# Reading a Nanobody Interface on a Bacterial Repair Endonuclease

The surface covered by this binder is a helix with greasy and polar side chains along one face, flanked by a loop and a second helix. It belongs to the very short patch repair endonuclease from bacteria. The binder is a nanobody, a single antibody domain that reaches its target mainly through three variable loops, CDR1 to CDR3. Each structure was modelled, and each change in binding was predicted rather than measured.

Target sequence: MDKFSTTKRSEIMAQIRAKDTKPEKIVRSLLHKMGFRFRIHRSDLPGTPDIVLPRHKTIIFVHGCFWHFHEGCKEAILPKTNTEYWREKLYKNIKRDQINNQELEKIGWNVLEIWECEIQDLRILSTKIKENIKI

Starting nanobody sequence: QVQLQESGGGLVQPGGSLRLSCAASGSISSIIGMGWYRQTPGNQRELVATIVPLDIKVYADSLKGRFTISRENAENTVYLQMNSLKPEDTAIYYCKYTGYDRERLTYKYWGQGTQVTVSS

In silico complex, binder last:
Amino acid sequence: MDKFSTTKRSEIMAQIRAKDTKPEKIVRSLLHKMGFRFRIHRSDLPGTPDIVLPRHKTIIFVHGCFWHFHEGCKEAILPKTNTEYWREKLYKNIKRDQINNQELEKIGWNVLEIWECEIQDLRILSTKIKENIKI
Amino acid sequence: QVQLQESGGGLVQPGGSLRLSCAASGSISSIIGMGWYRQTPGNQRELVATIVPLDIKVYADSLKGRFTISRENAENTVYLQMNSLKPEDTAIYYCKYTGYDRERLTYKYWGQGTQVTVSS
């Protein structure tokens, strides 16, 4: 089953957008354990960032590797069926991500992107967070 | 290590055209994006255009189709064709490369910048 019906795709997309994801919850738990104070789901900022660290002027987005096309990741493969539909869908997500990142950087935020494939090793993820956030 | 070689800036009259190029070399296997930013005195660098995965091109809205970004895949070279240049396009134009290292830490490389001056 390598293709979804239109209704199934809509349900999947709504679920991804409407709920805290497991990767997002893992990242928040790690940040709390590391001693960071943060806010979530700021709708007043470009891209409605998943996690905001005001003290460090840092925005964290937690991305699904397929939906936001994490290049070089095995999960970021353009489907062979209905290829133009998926290309356009992914194009819109990638373009929106780039625009949001630029708008946030323009107003002084540092933007850190965490991919779902990166939550598998919390040691490496902790290093990425520390290296990309000024303490 | 990634090295960036920029060229193509200069002085041009309003309405004129310039083509900037930036060649990236070295360890470039994990490229997320290549593109162009510009900066005027007293301001932060702002996006002009970038190419991101799936050959997606993103432009600043203010360009209104006057600039075209392109990439030469075999050469890892990004170009910015600038047409119908206006005095407000006067700035230092920077090439930017973004990628990941083996620990999935992001890194960004900036070129040295090339001056574009549009004046009569």

Numbering runs sequentially along each chain. In the starting model, the binder's CDR2 did most of the work. Its Leu54 lay against the target's Phe69 and Leu90, Ile56 against Tyr91 and Ile94, and Val52 and Val58 near Gln98. Pro53 met Phe69 and Glu71. From CDR3, Tyr100 packed against His70 and Leu105 against Lys128. This was the first "best design so far".

## 1. Leucine 54 to valine, lysine 108 to glycine

The first variant paired a CDR2 swap with one in CDR3. The predicted change in binding was a large decrease, so the starting design was kept. Leu54 had packed on the target's Phe69 and Leu90, while Lys108 only grazed Glu105. The variant could not be placed reliably, so its new contacts are unknown. Valine is shorter than leucine and may have filled the greasy site less well.

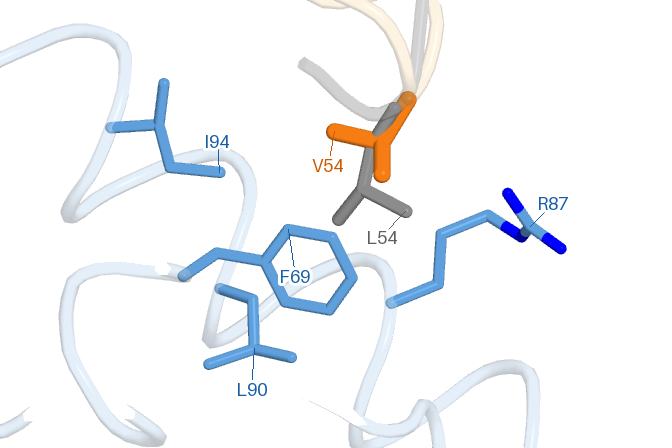
Leucine 54 to valine, laid onto the earlier design's pose, near target residues Phe69, Arg87, Leu90 and Ile94; old side chain gray, new one orange, target blue. Each close-up shows one of several predicted models, with close polar atoms joined by dashes; a bond that most other predictions lack is treated as absent in the text.

## 2. Valine 52 to isoleucine, lysine 96 to asparagine

This variant changed one residue in CDR2 and one in CDR3. After the swaps, the predicted affinity was about the same, and the starting design stayed in place. Ile52 kept Val52's contacts with Ile94 and Gln98, as might be expected of two similar nonpolar side chains. Residue 96 had no steady contact before or after. The binder shifted slightly: Pro53 gained Ile94, Tyr100 hydrogen-bonded to the backbone of Glu71, and Glu103 reached Ile124, but Leu54 lost Leu90 and Val58 lost Lys95.

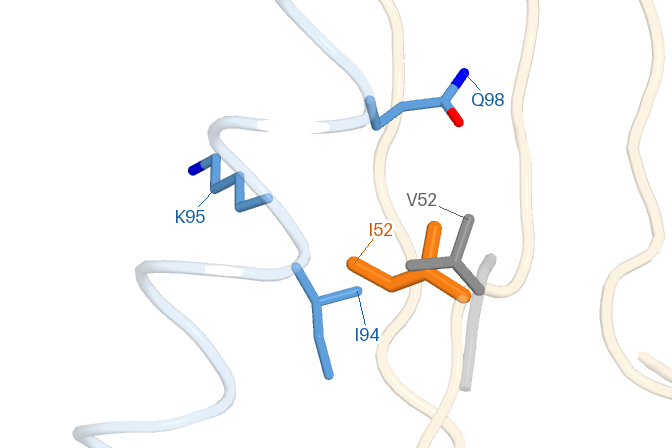
Valine 52 to isoleucine, with target residues Ile94, Lys95 and Gln98.

## 3. Arginine 104 to tryptophan, threonine 106 to serine

Both swaps fell in CDR3. The variant was dropped, being predicted to bind the target far worse than the starting design. Arg104 had made only slight contact with the target's Lys128, and Thr106 had no lasting contact at all. The model gave no dependable placement for the variant. Such sparse contacts do not explain so large a loss.

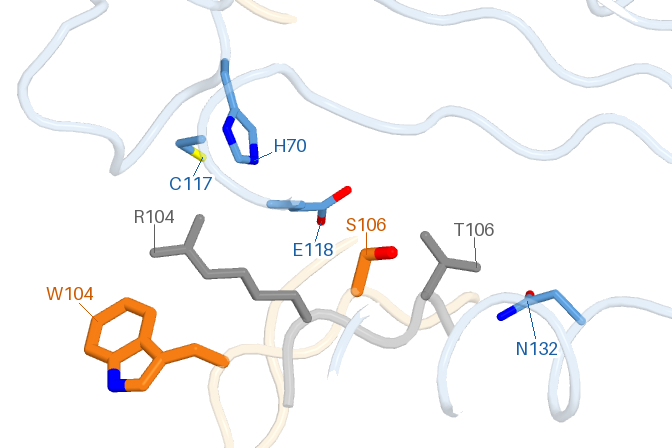
Arginine 104 to tryptophan and threonine 106 to serine, laid onto the earlier design's pose, near target residues His70, Cys117, Glu118 and Asn132.

## 4. Proline 53 to glutamine, leucine 54 to valine

Here two neighbors in CDR2 changed together. Versus the best design so far, still the starting one, this variant was predicted to be much the weaker binder. Pro53 had packed on Phe69 and Glu71, and Leu54 on Phe69 and Leu90. No trustworthy arrangement replaced those contacts. Glutamine is more polar than proline, which may have suited Phe69 poorly, but the two swaps cannot be separated.

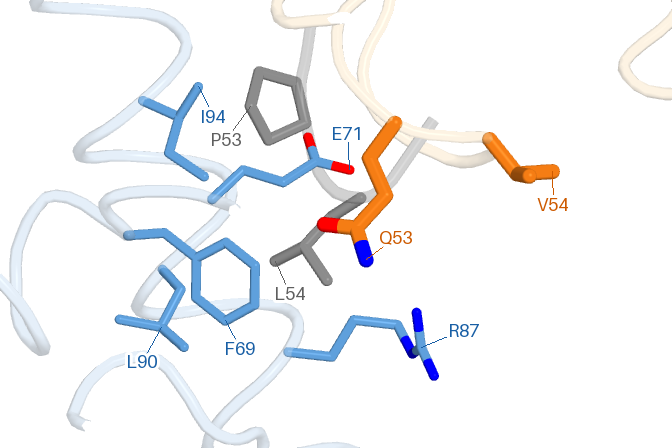
Proline 53 to glutamine and leucine 54 to valine, laid onto the earlier design's pose, near target residues Phe69, Glu71, Arg87, Leu90 and Ile94.

## 5. Leucine 54 to histidine, arginine 104 to lysine

This variant put a polar ring in CDR2 and exchanged one positive side chain for another in CDR3. The predicted change in binding was a plain decrease, and the starting design was retained. Leu54 had rested on Phe69 and Leu90; Arg104 had only touched Lys128 lightly. The new placement was uncertain. Histidine's polarity probably suited the greasy pair less well than leucine did.

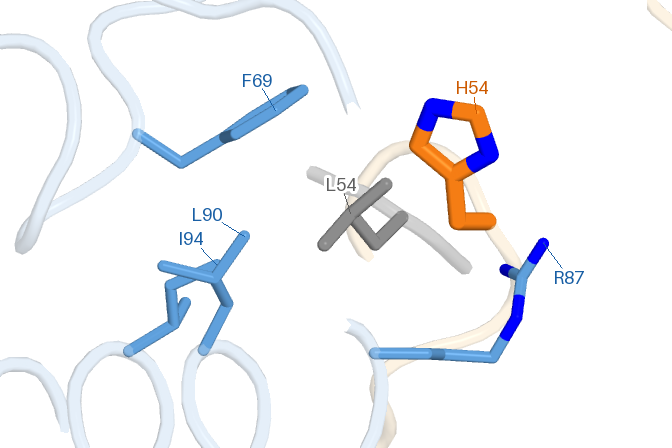
Leucine 54 to histidine, laid onto the earlier design's pose, near target residues Phe69, Arg87, Leu90 and Ile94.

## 6. Leucine 54 to phenylalanine, leucine 105 to asparagine

One leucine in CDR2 and one in CDR3 were replaced. After the swaps, the predicted affinity for the target was far lower, so the starting design carried on. Leu54 had packed on Phe69 and Leu90, and Leu105 on Lys128. The model could not settle where the variant sat. Phenylalanine is nonpolar but larger than leucine, and may have been too big for the site; the change at 105 may also have contributed.

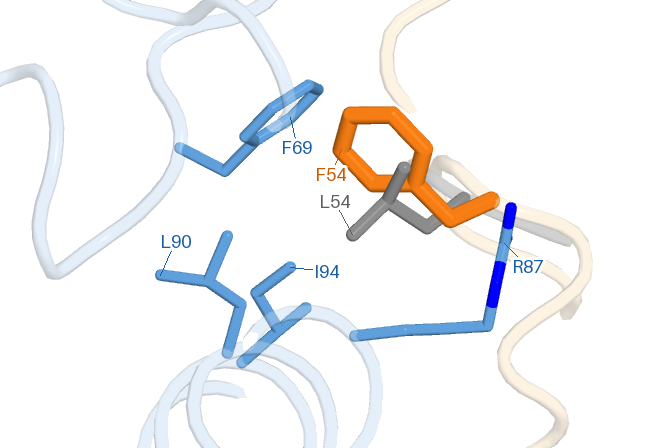
Leucine 54 to phenylalanine, laid onto the earlier design's pose, near target residues Phe69, Arg87, Leu90 and Ile94.

## 7. Leucine 54 to asparagine, isoleucine 56 to tyrosine

Both swaps lay in CDR2, facing the same target helix. The variant was dropped: it was predicted to bind far worse than the starting design. Leu54 had covered Phe69 and Leu90, and Ile56 had covered Tyr91 and Ile94. Neither new side chain could be located with confidence. Polar asparagine probably made a poor partner for the greasy residues, although the larger tyrosine could share the blame.

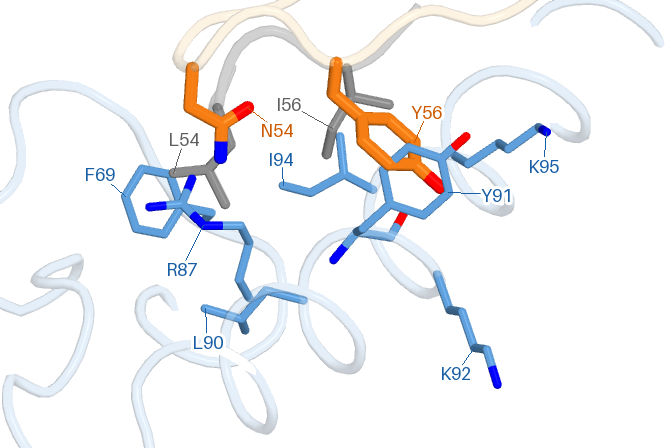
Leucine 54 to asparagine and isoleucine 56 to tyrosine, laid onto the earlier design's pose, near target residues Phe69, Arg87, Leu90, Tyr91, Lys92, Ile94 and Lys95.

## 8. Threonine 50 to isoleucine, arginine 104 to isoleucine

This variant placed isoleucine in both CDR2 and CDR3. Versus the starting design, it was predicted to be an equally good binder, so it was not carried forward. Ile50 packed on Gln98, which Thr50 had only brushed, while residue 104 lost its light touch on Lys128. Tyr37 gained a hydrogen bond to Gln98, and Asp61 a salt bridge with Lys95. Against that, Val52 lost Gln98 and Leu54 lost Leu90. These gains and losses may have balanced.

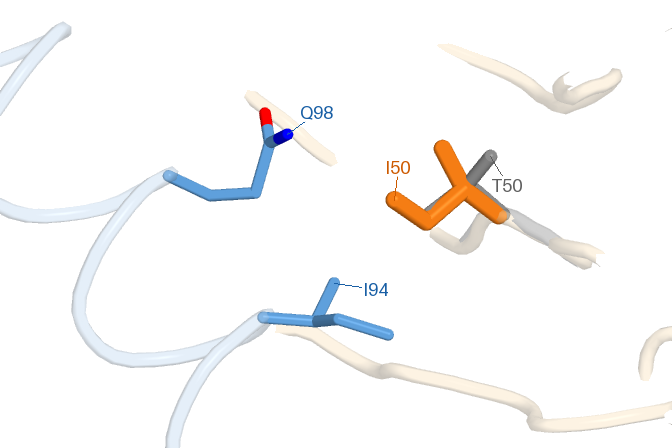
Threonine 50 to isoleucine, with the old binder laid onto the new pose, near target residues Ile94 and Gln98.

## 9. Proline 53 to isoleucine, tyrosine 100 to phenylalanine

One swap was in CDR2 and the other in CDR3. The predicted change in binding was a large decrease, leaving the starting design as the best so far. Pro53 had packed on Phe69 and Glu71, and Tyr100 on His70. The variant's placement was too uncertain to read. Both replacements are nonpolar and could in principle pack, so the earlier contacts alone do not explain the loss.

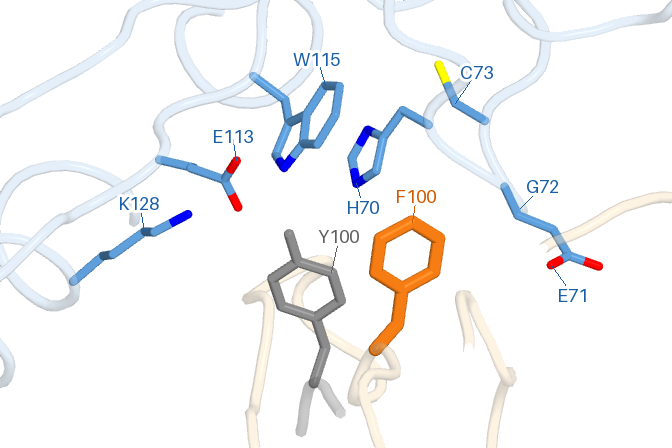
Tyrosine 100 to phenylalanine, near target residues His70, Glu71, Gly72, Cys73, Glu113, Trp115 and Lys128.

## 10. Valine 52 to alanine, isoleucine 56 to valine

Two CDR2 side chains were trimmed together. After the swaps, the predicted affinity for the target was far higher, and this variant became the best design so far. Ala52 kept Gln98 but gave up Ile94; Val56 kept Tyr91 and Ile94 and added Lys95. Lys108 gained a hydrogen bond to the backbone of Val111, while Val58 lost Lys95. Smaller nonpolar side chains may suit this stretch of helix, but the contacts do not account for the size of the gain or divide it between the swaps.

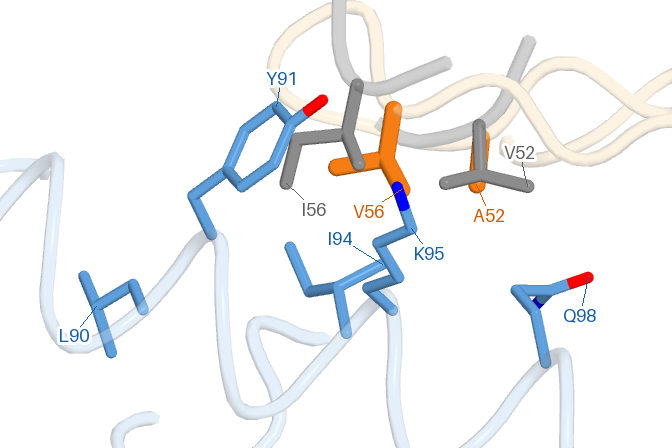
Valine 52 to alanine and isoleucine 56 to valine, with target residues Leu90, Tyr91, Ile94, Lys95 and Gln98.

## 11. Isoleucine 32 to tyrosine, tyrosine 100 to glutamine

This variant moved a tyrosine into CDR1 and took one out of CDR3. It brought no predicted gain and no predicted loss, so the design from variant 10 stayed in place. Ile32 had only skimmed His70 and Glu71; Tyr32 packed on and hydrogen-bonded to His70 and Trp115. Gln100 kept Tyr100's hydrogen bond to His70 but lost the packing on His70 and Gly72. The new aromatic ring at 32 may have made up for the one lost at 100.

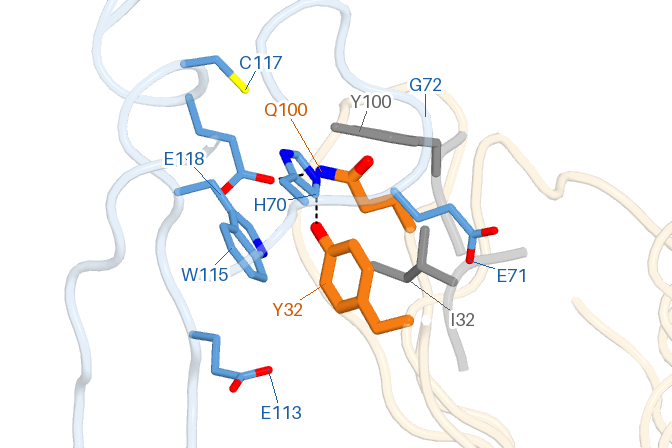
Isoleucine 32 to tyrosine and tyrosine 100 to glutamine, near target residues His70, Glu71, Gly72, Glu113, Trp115, Cys117 and Glu118.

## 12. Leucine 54 to proline, tyrosine 107 to asparagine

The swaps were in CDR2 and CDR3. Versus the best design so far, this variant was predicted to be much the weaker binder and went no further. Leu54 had by now packed on Ile94 as well as Phe69 and Leu90, and Tyr107 lightly touched Glu131. The model lost a clear placement. Proline is more compact than leucine and may have covered less of the greasy patch.

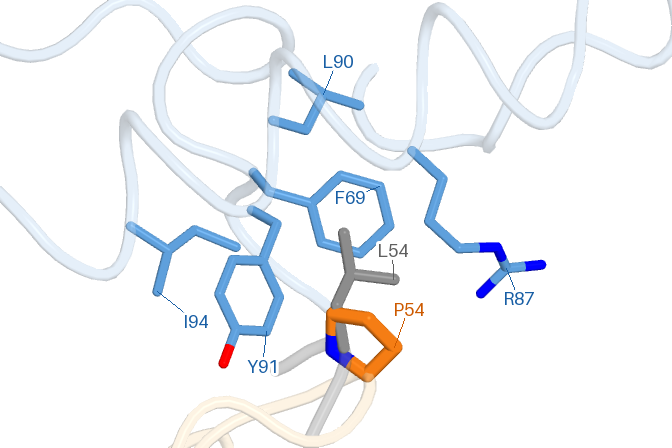
Leucine 54 to proline, laid onto the earlier design's pose, near target residues Phe69, Arg87, Leu90, Tyr91 and Ile94.

## 13. Valine 56 to alanine, arginine 104 to alanine

Here alanine replaced a CDR2 and a CDR3 side chain. The predicted change in binding was a large decrease, so variant 10 remained the best. Val56 had packed on Tyr91, Ile94 and Lys95. Arg104 had made slight contact with Gly72, Cys73, Cys117 and Glu118. No reliable new interface emerged. Alanine may simply have been too small to fill valine's place, though the loss at 104 cannot be ruled out.

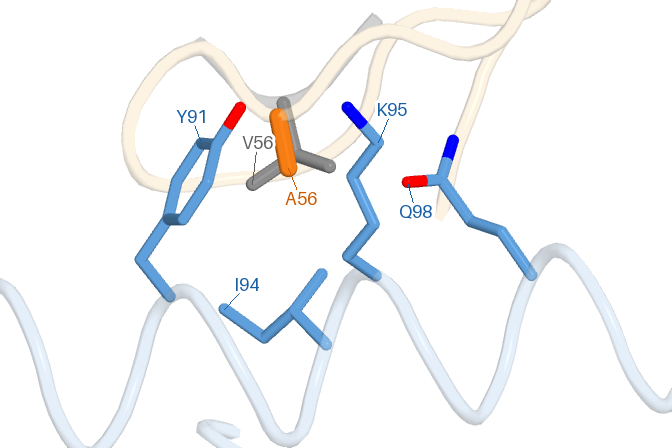
Valine 56 to alanine, near target residues Tyr91, Ile94, Lys95 and Gln98.

## 14. Lysine 57 to isoleucine, aspartate 101 to serine

This variant removed one charge from CDR2 and another from CDR3. After the swaps, the predicted affinity for the target was far higher, and the variant became the new best design so far. Lys57 had skimmed Lys95, whereas Ile57 skimmed Tyr91; residue 101 had no steady contact either way. Elsewhere, Tyr37 packed on Glu105, Pro53 on Ile94, and Tyr100 hydrogen-bonded to the backbone of Cys73. Removing a positive charge near Lys95 may have eased repulsion, but the two swaps were not tested apart.

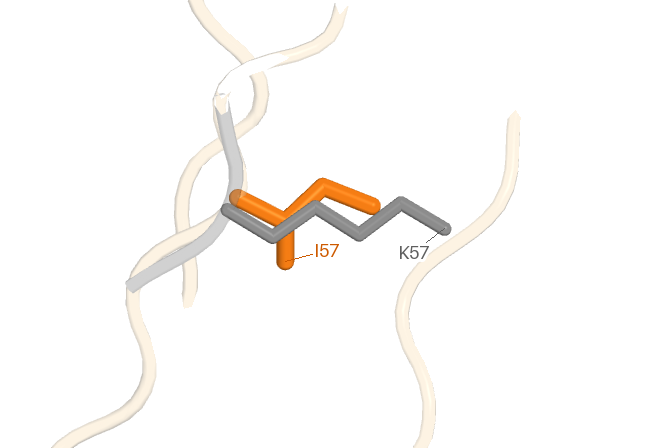
Lysine 57 to isoleucine, with no target residue close enough to be drawn.

## 15. Valine 56 to methionine, leucine 105 to histidine

One swap lengthened a CDR2 side chain; the other put a polar ring in CDR3. The variant was dropped, as it was predicted to bind far worse than variant 14. Val56 had packed on Tyr91, Ile94 and Lys95, and Leu105 on Glu118, Ile124 and Lys128. The replacements had no dependable position. Histidine is more polar than leucine and may have suited Ile124 less well, with methionine's extra length another possible cause.

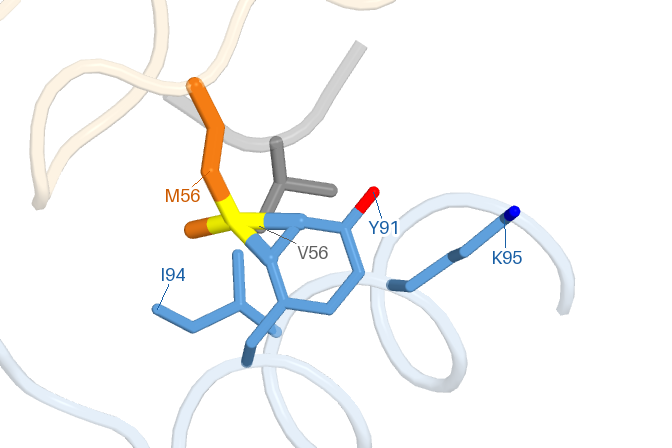
Valine 56 to methionine, near target residues Tyr91, Ile94 and Lys95.

## 16. Isoleucine 32 to asparagine, valine 56 to isoleucine

This variant changed CDR1 and restored the starting residue at 56. Versus the best design so far, it was predicted to be much the weaker binder, and variant 14 was kept. Asn32 still packed on Glu71, but Ile56 lost Lys95 while holding Tyr91 and Ile94. Tyr37 lost both its packing and its hydrogen bond to Glu105, and Tyr100 lost its hydrogen bond to His70. The lost polar contacts may explain part of the drop, though not which swap caused it.

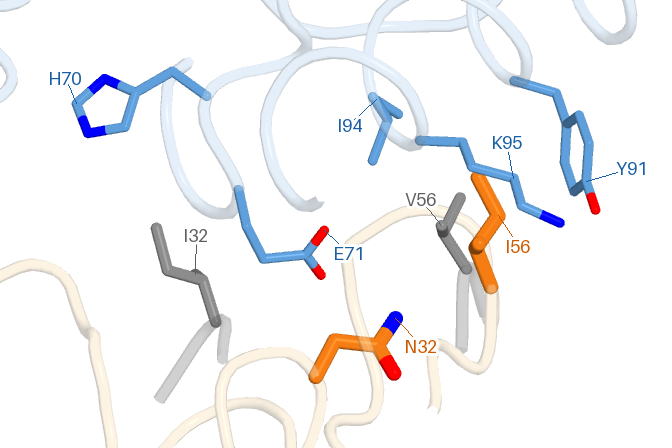
Isoleucine 32 to asparagine and valine 56 to isoleucine, near target residues His70, Glu71, Tyr91, Ile94 and Lys95.

## The final design

The best design overall was variant 14, predicted to bind far better than the start. It carries alanine 52, valine 56, isoleucine 57 and serine 101.

Final nanobody sequence: QVQLQESGGGLVQPGGSLRLSCAASGSISSIIGMGWYRQTPGNQRELVATIAPLDVIVYADSLKGRFTISRENAENTVYLQMNSLKPEDTAIYYCKYTGYSRERLTYKYWGQGTQVTVSS

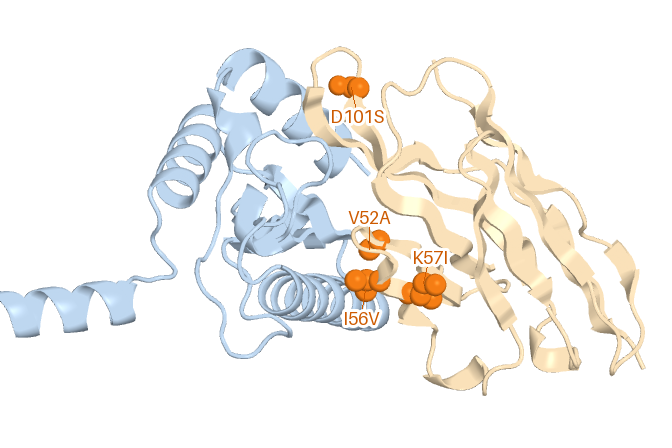
The whole final complex, target pale blue and binder pale orange, with the side chains that differ from the start shown as orange spheres.

## What this target wants from a binder

The predictions favor a compact, nonpolar CDR2 against the target's helix. At 54 they favor leucine, facing Phe69, Leu90 and Ile94: valine, histidine, phenylalanine, asparagine and proline all did worse, though always alongside another swap. At 56 they favor valine against Tyr91, Ile94 and Lys95; alanine, methionine, tyrosine and isoleucine each appeared in losing pairs. Alanine at 52 and proline at 53 belong to the best design, but neither was isolated.

In CDR3, leucine 105 looks worth keeping beside Glu118, Ile124 and Lys128, since both polar replacements came with large predicted losses. Tyrosine 100 offers both packing and hydrogen bonds around His70. Glutamine was tolerated there when tyrosine was added at 32, so the requirement is not absolute. Evidence at 104 is mixed: tryptophan, lysine and alanine accompanied losses, but isoleucine did not.

The predictions advise against polar or poorly sized side chains at 54 and 56, and against polar ones at 105. They also suggest, less firmly, avoiding a positive charge at 57 near Lys95. Testing the paired swaps one at a time would show which of these lessons stand alone.